# Interface replacements in an antibody Fv against a LytTR family protein

The target was a LytTR family DNA-binding domain-containing protein from an unclassified Chitinophaga, possibly a single domain of it.

Target sequence: MNDILFVEAMENYAAIHVPDRKIITHLTLKMLQEHLPATSFVQPHKSYLVAIDKINSIEGNTLYVGAFQIPVSKYQKEETLQRILHNRFLKR

Starting Fv: VH: QVQLQQSGPELEKPGASVKISCKASGYTFDDYAINWVKQSHGKSLEWIGLILPESGDTSYNQKFRGKATLTVDKSSSTAYMDLLSLTSEDSAVYFCARGTSPLGPLAYWGSGTPVTVSS VL: DIELTQSPAIMSASPGEKVTMTCSASSSIYDVHWYQQKSGTSPKRWIYDTSKLASGVPGRFSGSGSGNSYSLTISSVEAEDDATYYCQQTYTPPYTFGSGTKVEIK

Residues were numbered sequentially along each chain, and those marked heavy or light belong to the antibody. All structures and changes in binding were predicted by computation, and none was measured.

At the start, heavy CDR-H3 lay against target Phe6, Glu8, Glu11 and Tyr48. CDR-H1 reached target Lys46, and CDR-H2 met target Asn61, Pro71 and Tyr75. The light chain covered target Tyr13, the region around Lys22, and Ala67 through Gln69. Each mutant was built on the best design so far, called the reference.

## Heavy Ser55 to Thr and light Tyr30 to Leu

Provided both replacements were present, the Fv's hold on the target was predicted to tighten. Light Leu30 gave up the tyrosine's contact with target His17 and its hydrogen bond to the Val18 backbone, but kept Asp20 and Phe68 and added Arg21. Heavy residue 55 only grazed the target in either form. Neither replacement could be credited alone, and both entered the reference.

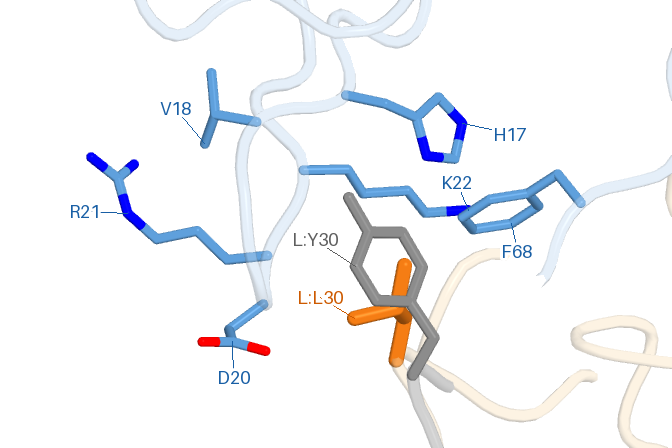
Light Tyr30 to Leu, with the old side chain gray, the new one orange, and target residues including His17, Asp20, Arg21 and Phe68 blue. Only one of the repeated predictions is pictured each time, with dashes for its possible hydrogen bonds; a bond that most other predictions lack is treated as absent in the text.

## Light Tyr48 to Arg and light Tyr91 to Gly

With this pair in place, modelled binding was weaker than for the reference, and the mutant was dropped. Light Arg48 still rested against target Tyr13, but light Gly91 lost most of the ring's contact with target Ala67 and Phe68, a plausible cost. Heavy Glu54 also lost its hydrogen bond to target Ser73.

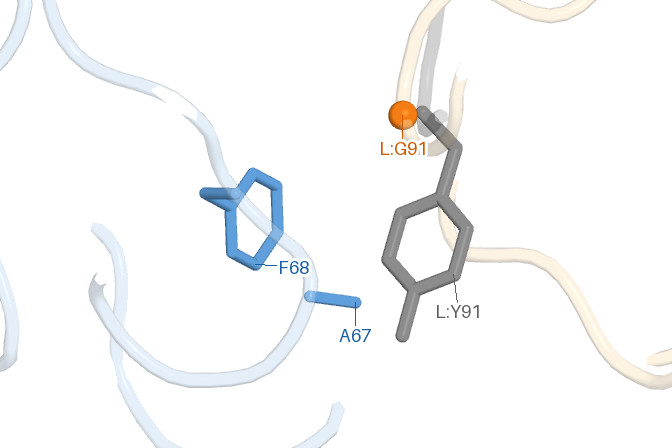
Light Tyr91 to Gly beside target Ala67 and Phe68.

## Light Asp49 to Gly

Predicted binding under this replacement was severely impaired. The aspartate had made a hydrogen bond to target Tyr13 and a salt bridge to target Lys22. The mutant could not be placed reliably, probably because glycine offered neither interaction. Aspartate was kept.

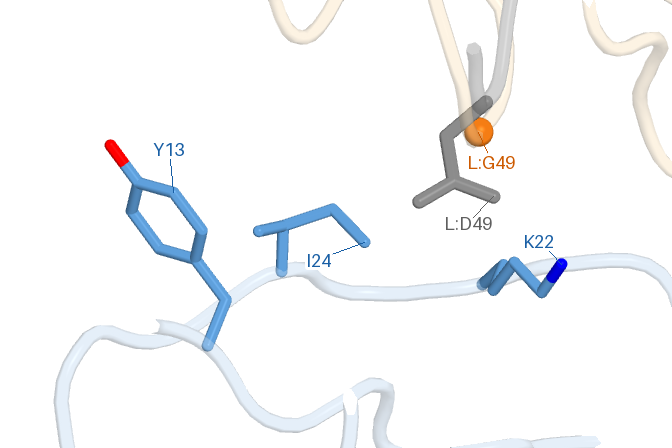
Light Asp49 to Gly near target Tyr13, Lys22 and Ile24.

## Heavy Leu103 to Asp

Once aspartate was present, the computed hold loosened greatly, so leucine stayed. It had only brushed target Glu8, Tyr48 and Gln69, yet the mutant had no dependable binding geometry. A carboxylate close to target Glu8 may have cost more than the loss of those light contacts.

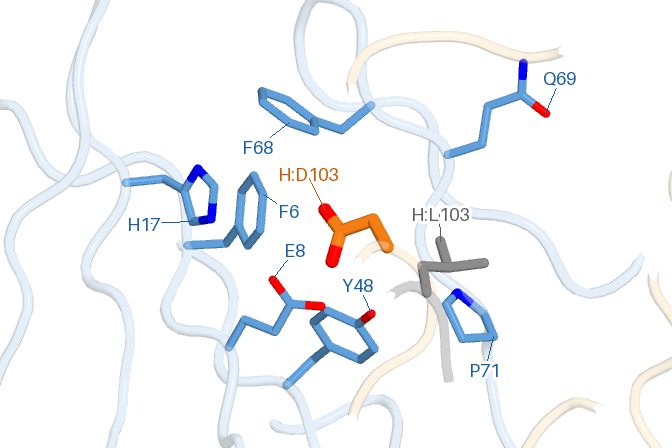
Heavy Leu103 to Asp, laid onto the earlier pose near target Glu8, Tyr48 and Gln69.

## Heavy Glu54 to Asp

With the shorter acid in place, predicted binding was stronger than for the reference, and it was carried forward. This CDR-H2 residue still lay against target Ser73 and Lys74 and hydrogen-bonded to the latter's backbone. It lost a hydrogen bond to target Ser73 and contact with Tyr75, so the contacts did not explain the gain.

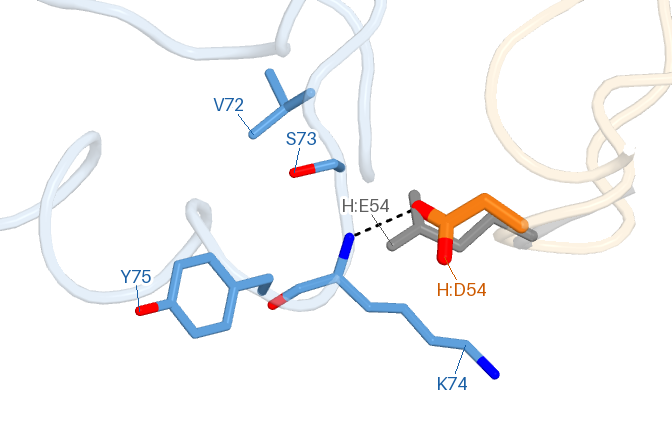
Heavy Glu54 to Asp beside target Ser73, Lys74 and Tyr75.

## Heavy Pro102 to Gln

Modelled binding was sharply impaired under glutamine, which was rejected. The proline had nestled against target His45, Tyr48 and Pro71, whereas the mutant gave no trustworthy complex. A long side chain may not have fitted this part of the site.

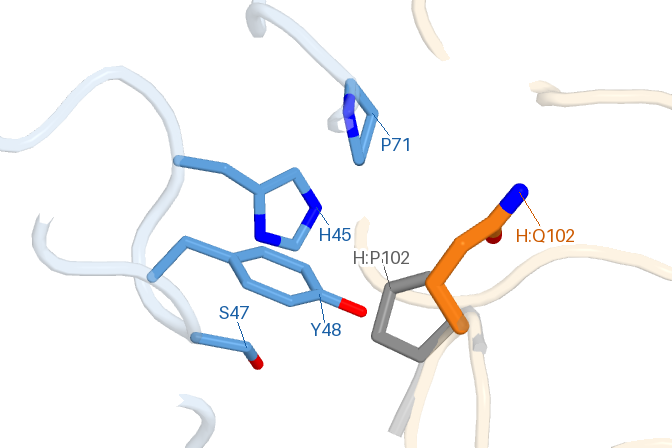
Heavy Pro102 to Gln among target His45, Ser47, Tyr48 and Pro71.

## Heavy Leu103 to Phe and light Pro93 to Phe

With both phenylalanines present, the hold was predicted to loosen, and neither was kept. Heavy Leu103 had contacted target Tyr48 and hydrogen-bonded to it through its own backbone; the ring lay against target Gln69 and Pro71 instead. Light residue 93 kept its contact with target Gln69. Losing target Tyr48 may have outweighed new CDR-H3 contacts with target Met10 and Ser47, though the replacements were not separated.

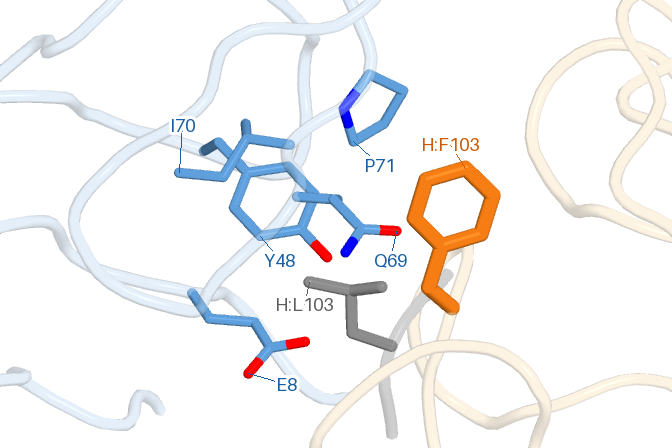
Heavy Leu103 to Phe near target Tyr48, Gln69 and Pro71.

## Light Tyr48 to Leu

With leucine at this framework position, computed binding was stronger, and the mutant became the reference. Leucine made less contact with target Tyr13 than the ring had, so the benefit may have been indirect. Heavy Asp54 gained a backbone hydrogen bond to target Lys74, while heavy Ser101 and Pro102 picked up target Met10 and Ser47, respectively. In exchange, heavy Asp57, Thr100 and Pro102 lost packing against target Asn61, Met10 and Pro71.

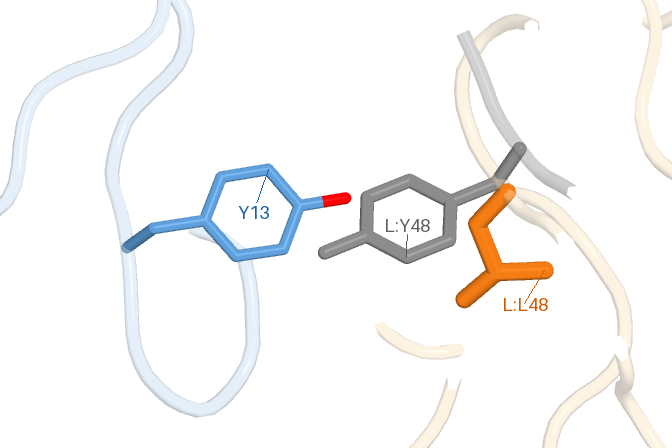
Light Tyr48 to Leu beside target Tyr13.

## Heavy Thr100 to Pro, heavy Pro102 to Ala and light Pro93 to Arg

Predicted binding under these replacements was improved, and all three were adopted. Heavy Pro100 traded a backbone hydrogen bond with target Glu11 for packing against Met10 and Glu11. Heavy Ala102 stayed against target His45, gave up packing on Ser47 and Tyr48, and hydrogen-bonded to Ser47 through its backbone. Light Arg93 retained only a faint contact with target Gln69. Relocating the proline may have favorably reshaped CDR-H3, but no single contribution was isolated.

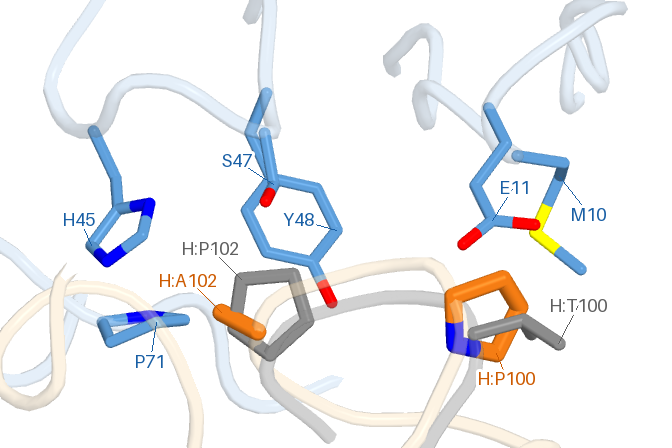
Heavy Thr100 to Pro and Pro102 to Ala near target Met10, Glu11, His45 and Ser47.

## Heavy Gly104 to Arg

Provided arginine was present, the hold was expected to stay about the same. Glycine had scarcely reached target Glu8. Arginine formed a salt bridge with it but also approached the positive target Lys22, so attraction and repulsion may have cancelled. The reference kept glycine.

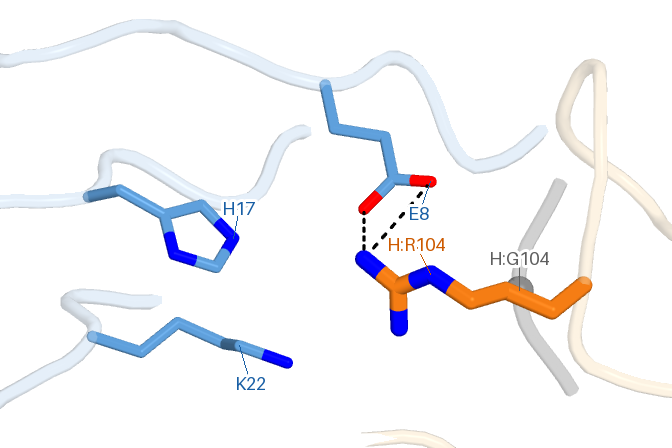
Heavy Gly104 to Arg near target Glu8, His17 and Lys22.

## Heavy Asp31 to Ser and heavy Tyr32 to Glu

With this pair in place, modelled binding was far weaker than for the reference, and it was discarded. The salt bridge and packing with target Lys46 passed from heavy position 31 to 32, while heavy Ser31 kept the backbone hydrogen bond to target His45. Such similar contacts did not explain so large a loss, although the acid's exact position may have mattered.

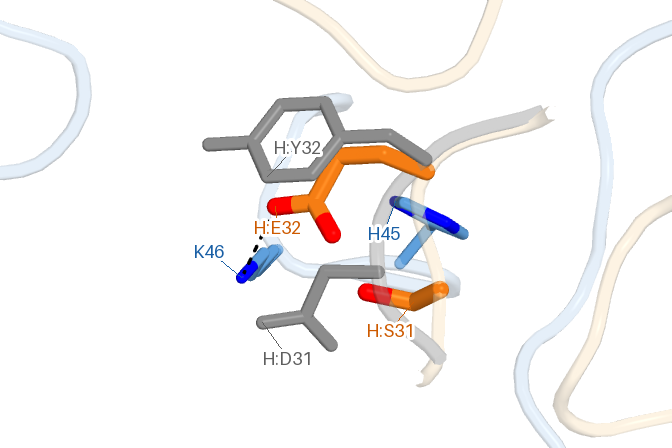
Heavy Asp31 to Ser and Tyr32 to Glu beside target His45 and Lys46.

## Heavy Asp30 to Thr and heavy Ala102 to Lys

Computed binding under these replacements was badly impaired, and the reference stood. No reliable complex emerged. Heavy Asp30 had only skimmed target Tyr75, whereas heavy Ala102 had sat against target His45 and Ser47. Crowding by lysine would agree with the earlier glutamine result, though the threonine could have contributed.

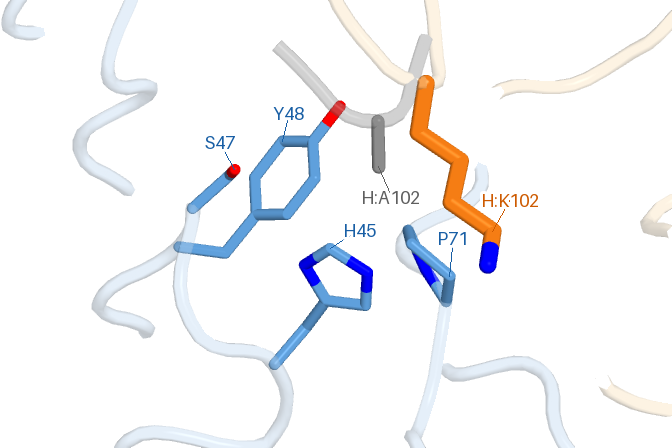
Heavy Ala102 to Lys among target His45, Ser47, Tyr48 and Pro71.

## Heavy Thr55 to Leu, heavy Pro105 to Leu and light Asp31 to Trp

When all three were present, the predicted hold loosened, and none was retained. Heavy Leu55 kept target Asn61 and added target Lys74, and heavy Leu105 stayed on target Met10. Light Trp31 spread over target His17, Lys22 and Phe68 but forfeited the salt bridge to Lys22, while light Leu30 lost target Phe68. The added hydrophobic contact perhaps failed to repay the lost charge pair.

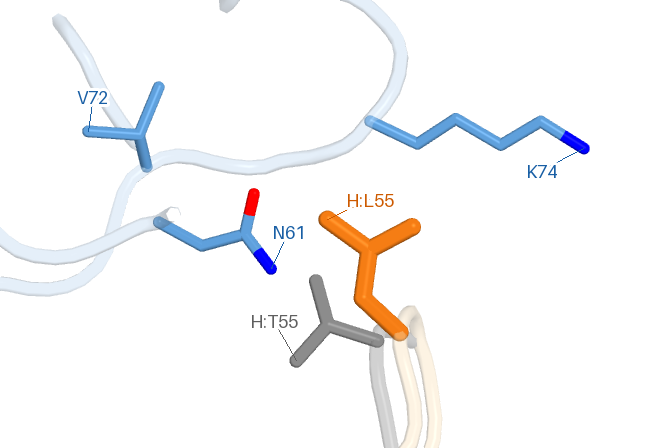
Heavy Thr55 to Leu near target Asn61, Val72 and Lys74.

## Heavy Asp54 to Tyr

With tyrosine in place, predicted binding was far weaker than for the reference, so aspartate remained. It had fitted against target Ser73 and Lys74 and bonded to the latter's backbone, as glutamate had before it. The mutant's placement was uncertain, suggesting that a bulky neutral ring could not stand in for an acid.

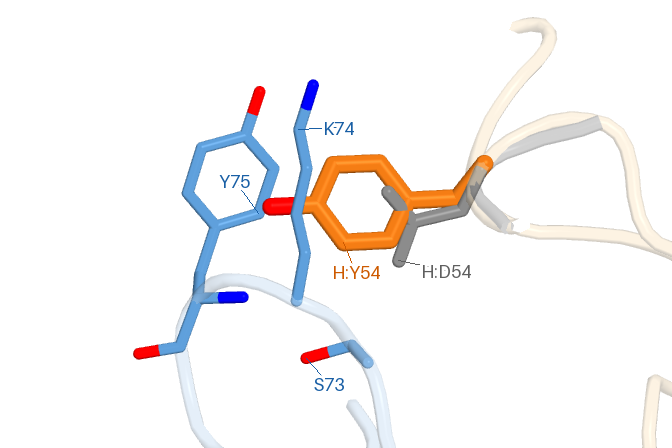
Heavy Asp54 to Tyr, laid onto the earlier pose beside target Ser73, Lys74 and Tyr75.

## Heavy Leu103 to Val

Modelled binding under valine was essentially preserved. Both residues made a backbone hydrogen bond to target Tyr48 and leaned on target Pro71, so a smaller aliphatic side chain appeared sufficient. The reference kept leucine.

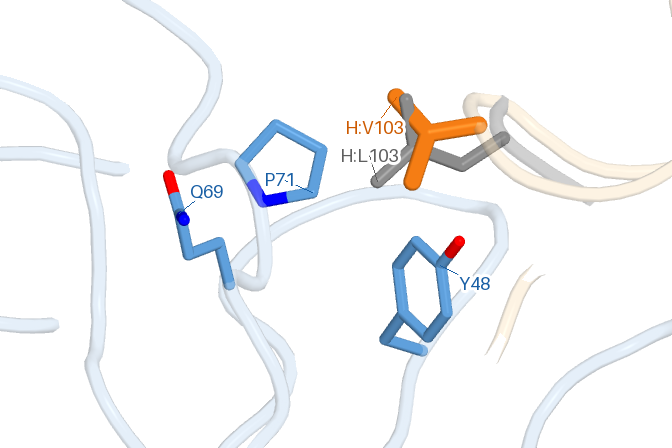
Heavy Leu103 to Val near target Tyr48, Gln69 and Pro71.

## Heavy Asp30 to Thr, heavy Leu52 to Ile and light Asp49 to Tyr

With these three present, the hold was predicted to loosen greatly, and the mutant was set aside without a credible pose. Heavy Asp30 and Leu52 had made only marginal contacts with target Tyr75 and Pro71. Light Asp49 had engaged target Tyr13, Lys22 and Ile24, and the earlier glycine mutant made its loss the likeliest cause.

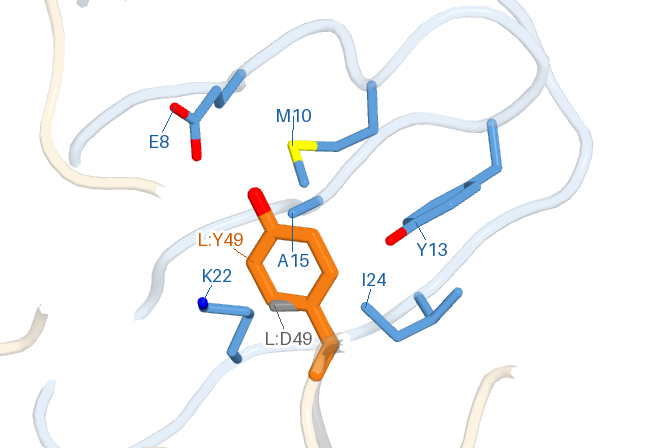
Light Asp49 to Tyr, laid onto the earlier pose near target Tyr13, Lys22 and Ile24.

## The resulting Fv

The best design carried heavy Glu54 to Asp, Ser55 to Thr, Thr100 to Pro and Pro102 to Ala, with light Tyr30 to Leu, Tyr48 to Leu and Pro93 to Arg. Its predicted binding was far better than that of the starting Fv, and its interface was modelled with confidence.

Final Fv: VH: QVQLQQSGPELEKPGASVKISCKASGYTFDDYAINWVKQSHGKSLEWIGLILPDTGDTSYNQKFRGKATLTVDKSSSTAYMDLLSLTSEDSAVYFCARGPSALGPLAYWGSGTPVTVSS VL: DIELTQSPAIMSASPGEKVTMTCSASSSILDVHWYQQKSGTSPKRWILDTSKLASGVPGRFSGSGSGNSYSLTISSVEAEDDATYYCQQTYTRPYTFGSGTKVEIK

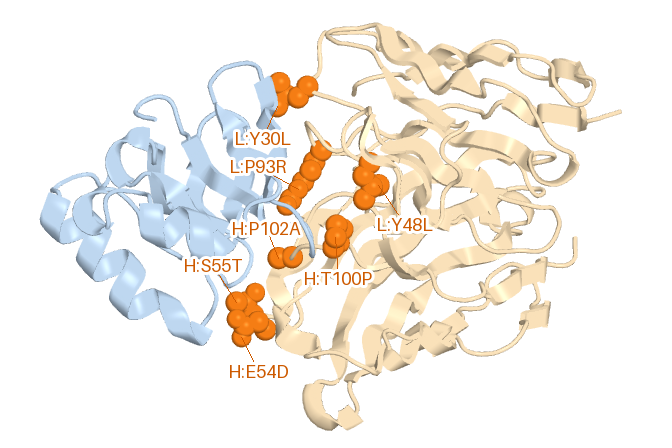
The whole final complex, with the target pale blue, the Fv pale orange, and side chains that differ from the start as orange spheres.

## What the target asked of a binder

The predictions favored acids facing the target's lysines: light Asp49 and Asp31 at target Lys22, heavy Asp31 at target Lys46, and heavy Asp54 at the backbone of target Lys74. Single replacements supported light Asp49 and heavy Asp54 most directly, with aspartate preferred over glutamate at the latter. Target Glu11 was met by heavy Arg98, heavy Tyr108 and light Arg45, and target Glu8 by heavy Ser101, although these positions were never varied.

In CDR-H3, the favored arrangement had prolines at heavy 100 and 105 against target Met10, a compact residue at heavy 102, and leucine or valine at heavy 103. Light Leu30 and Tyr91 covered target Phe68, and leucine was preferred to tyrosine at light 48.

The predictions argued against long side chains at heavy 102, an acid at heavy 103, tyrosine at heavy 54, and removing or shifting the acids that paired with target lysines. Extra bulk or a new salt bridge brought no predicted gain where it displaced an existing polar contact or approached a like charge.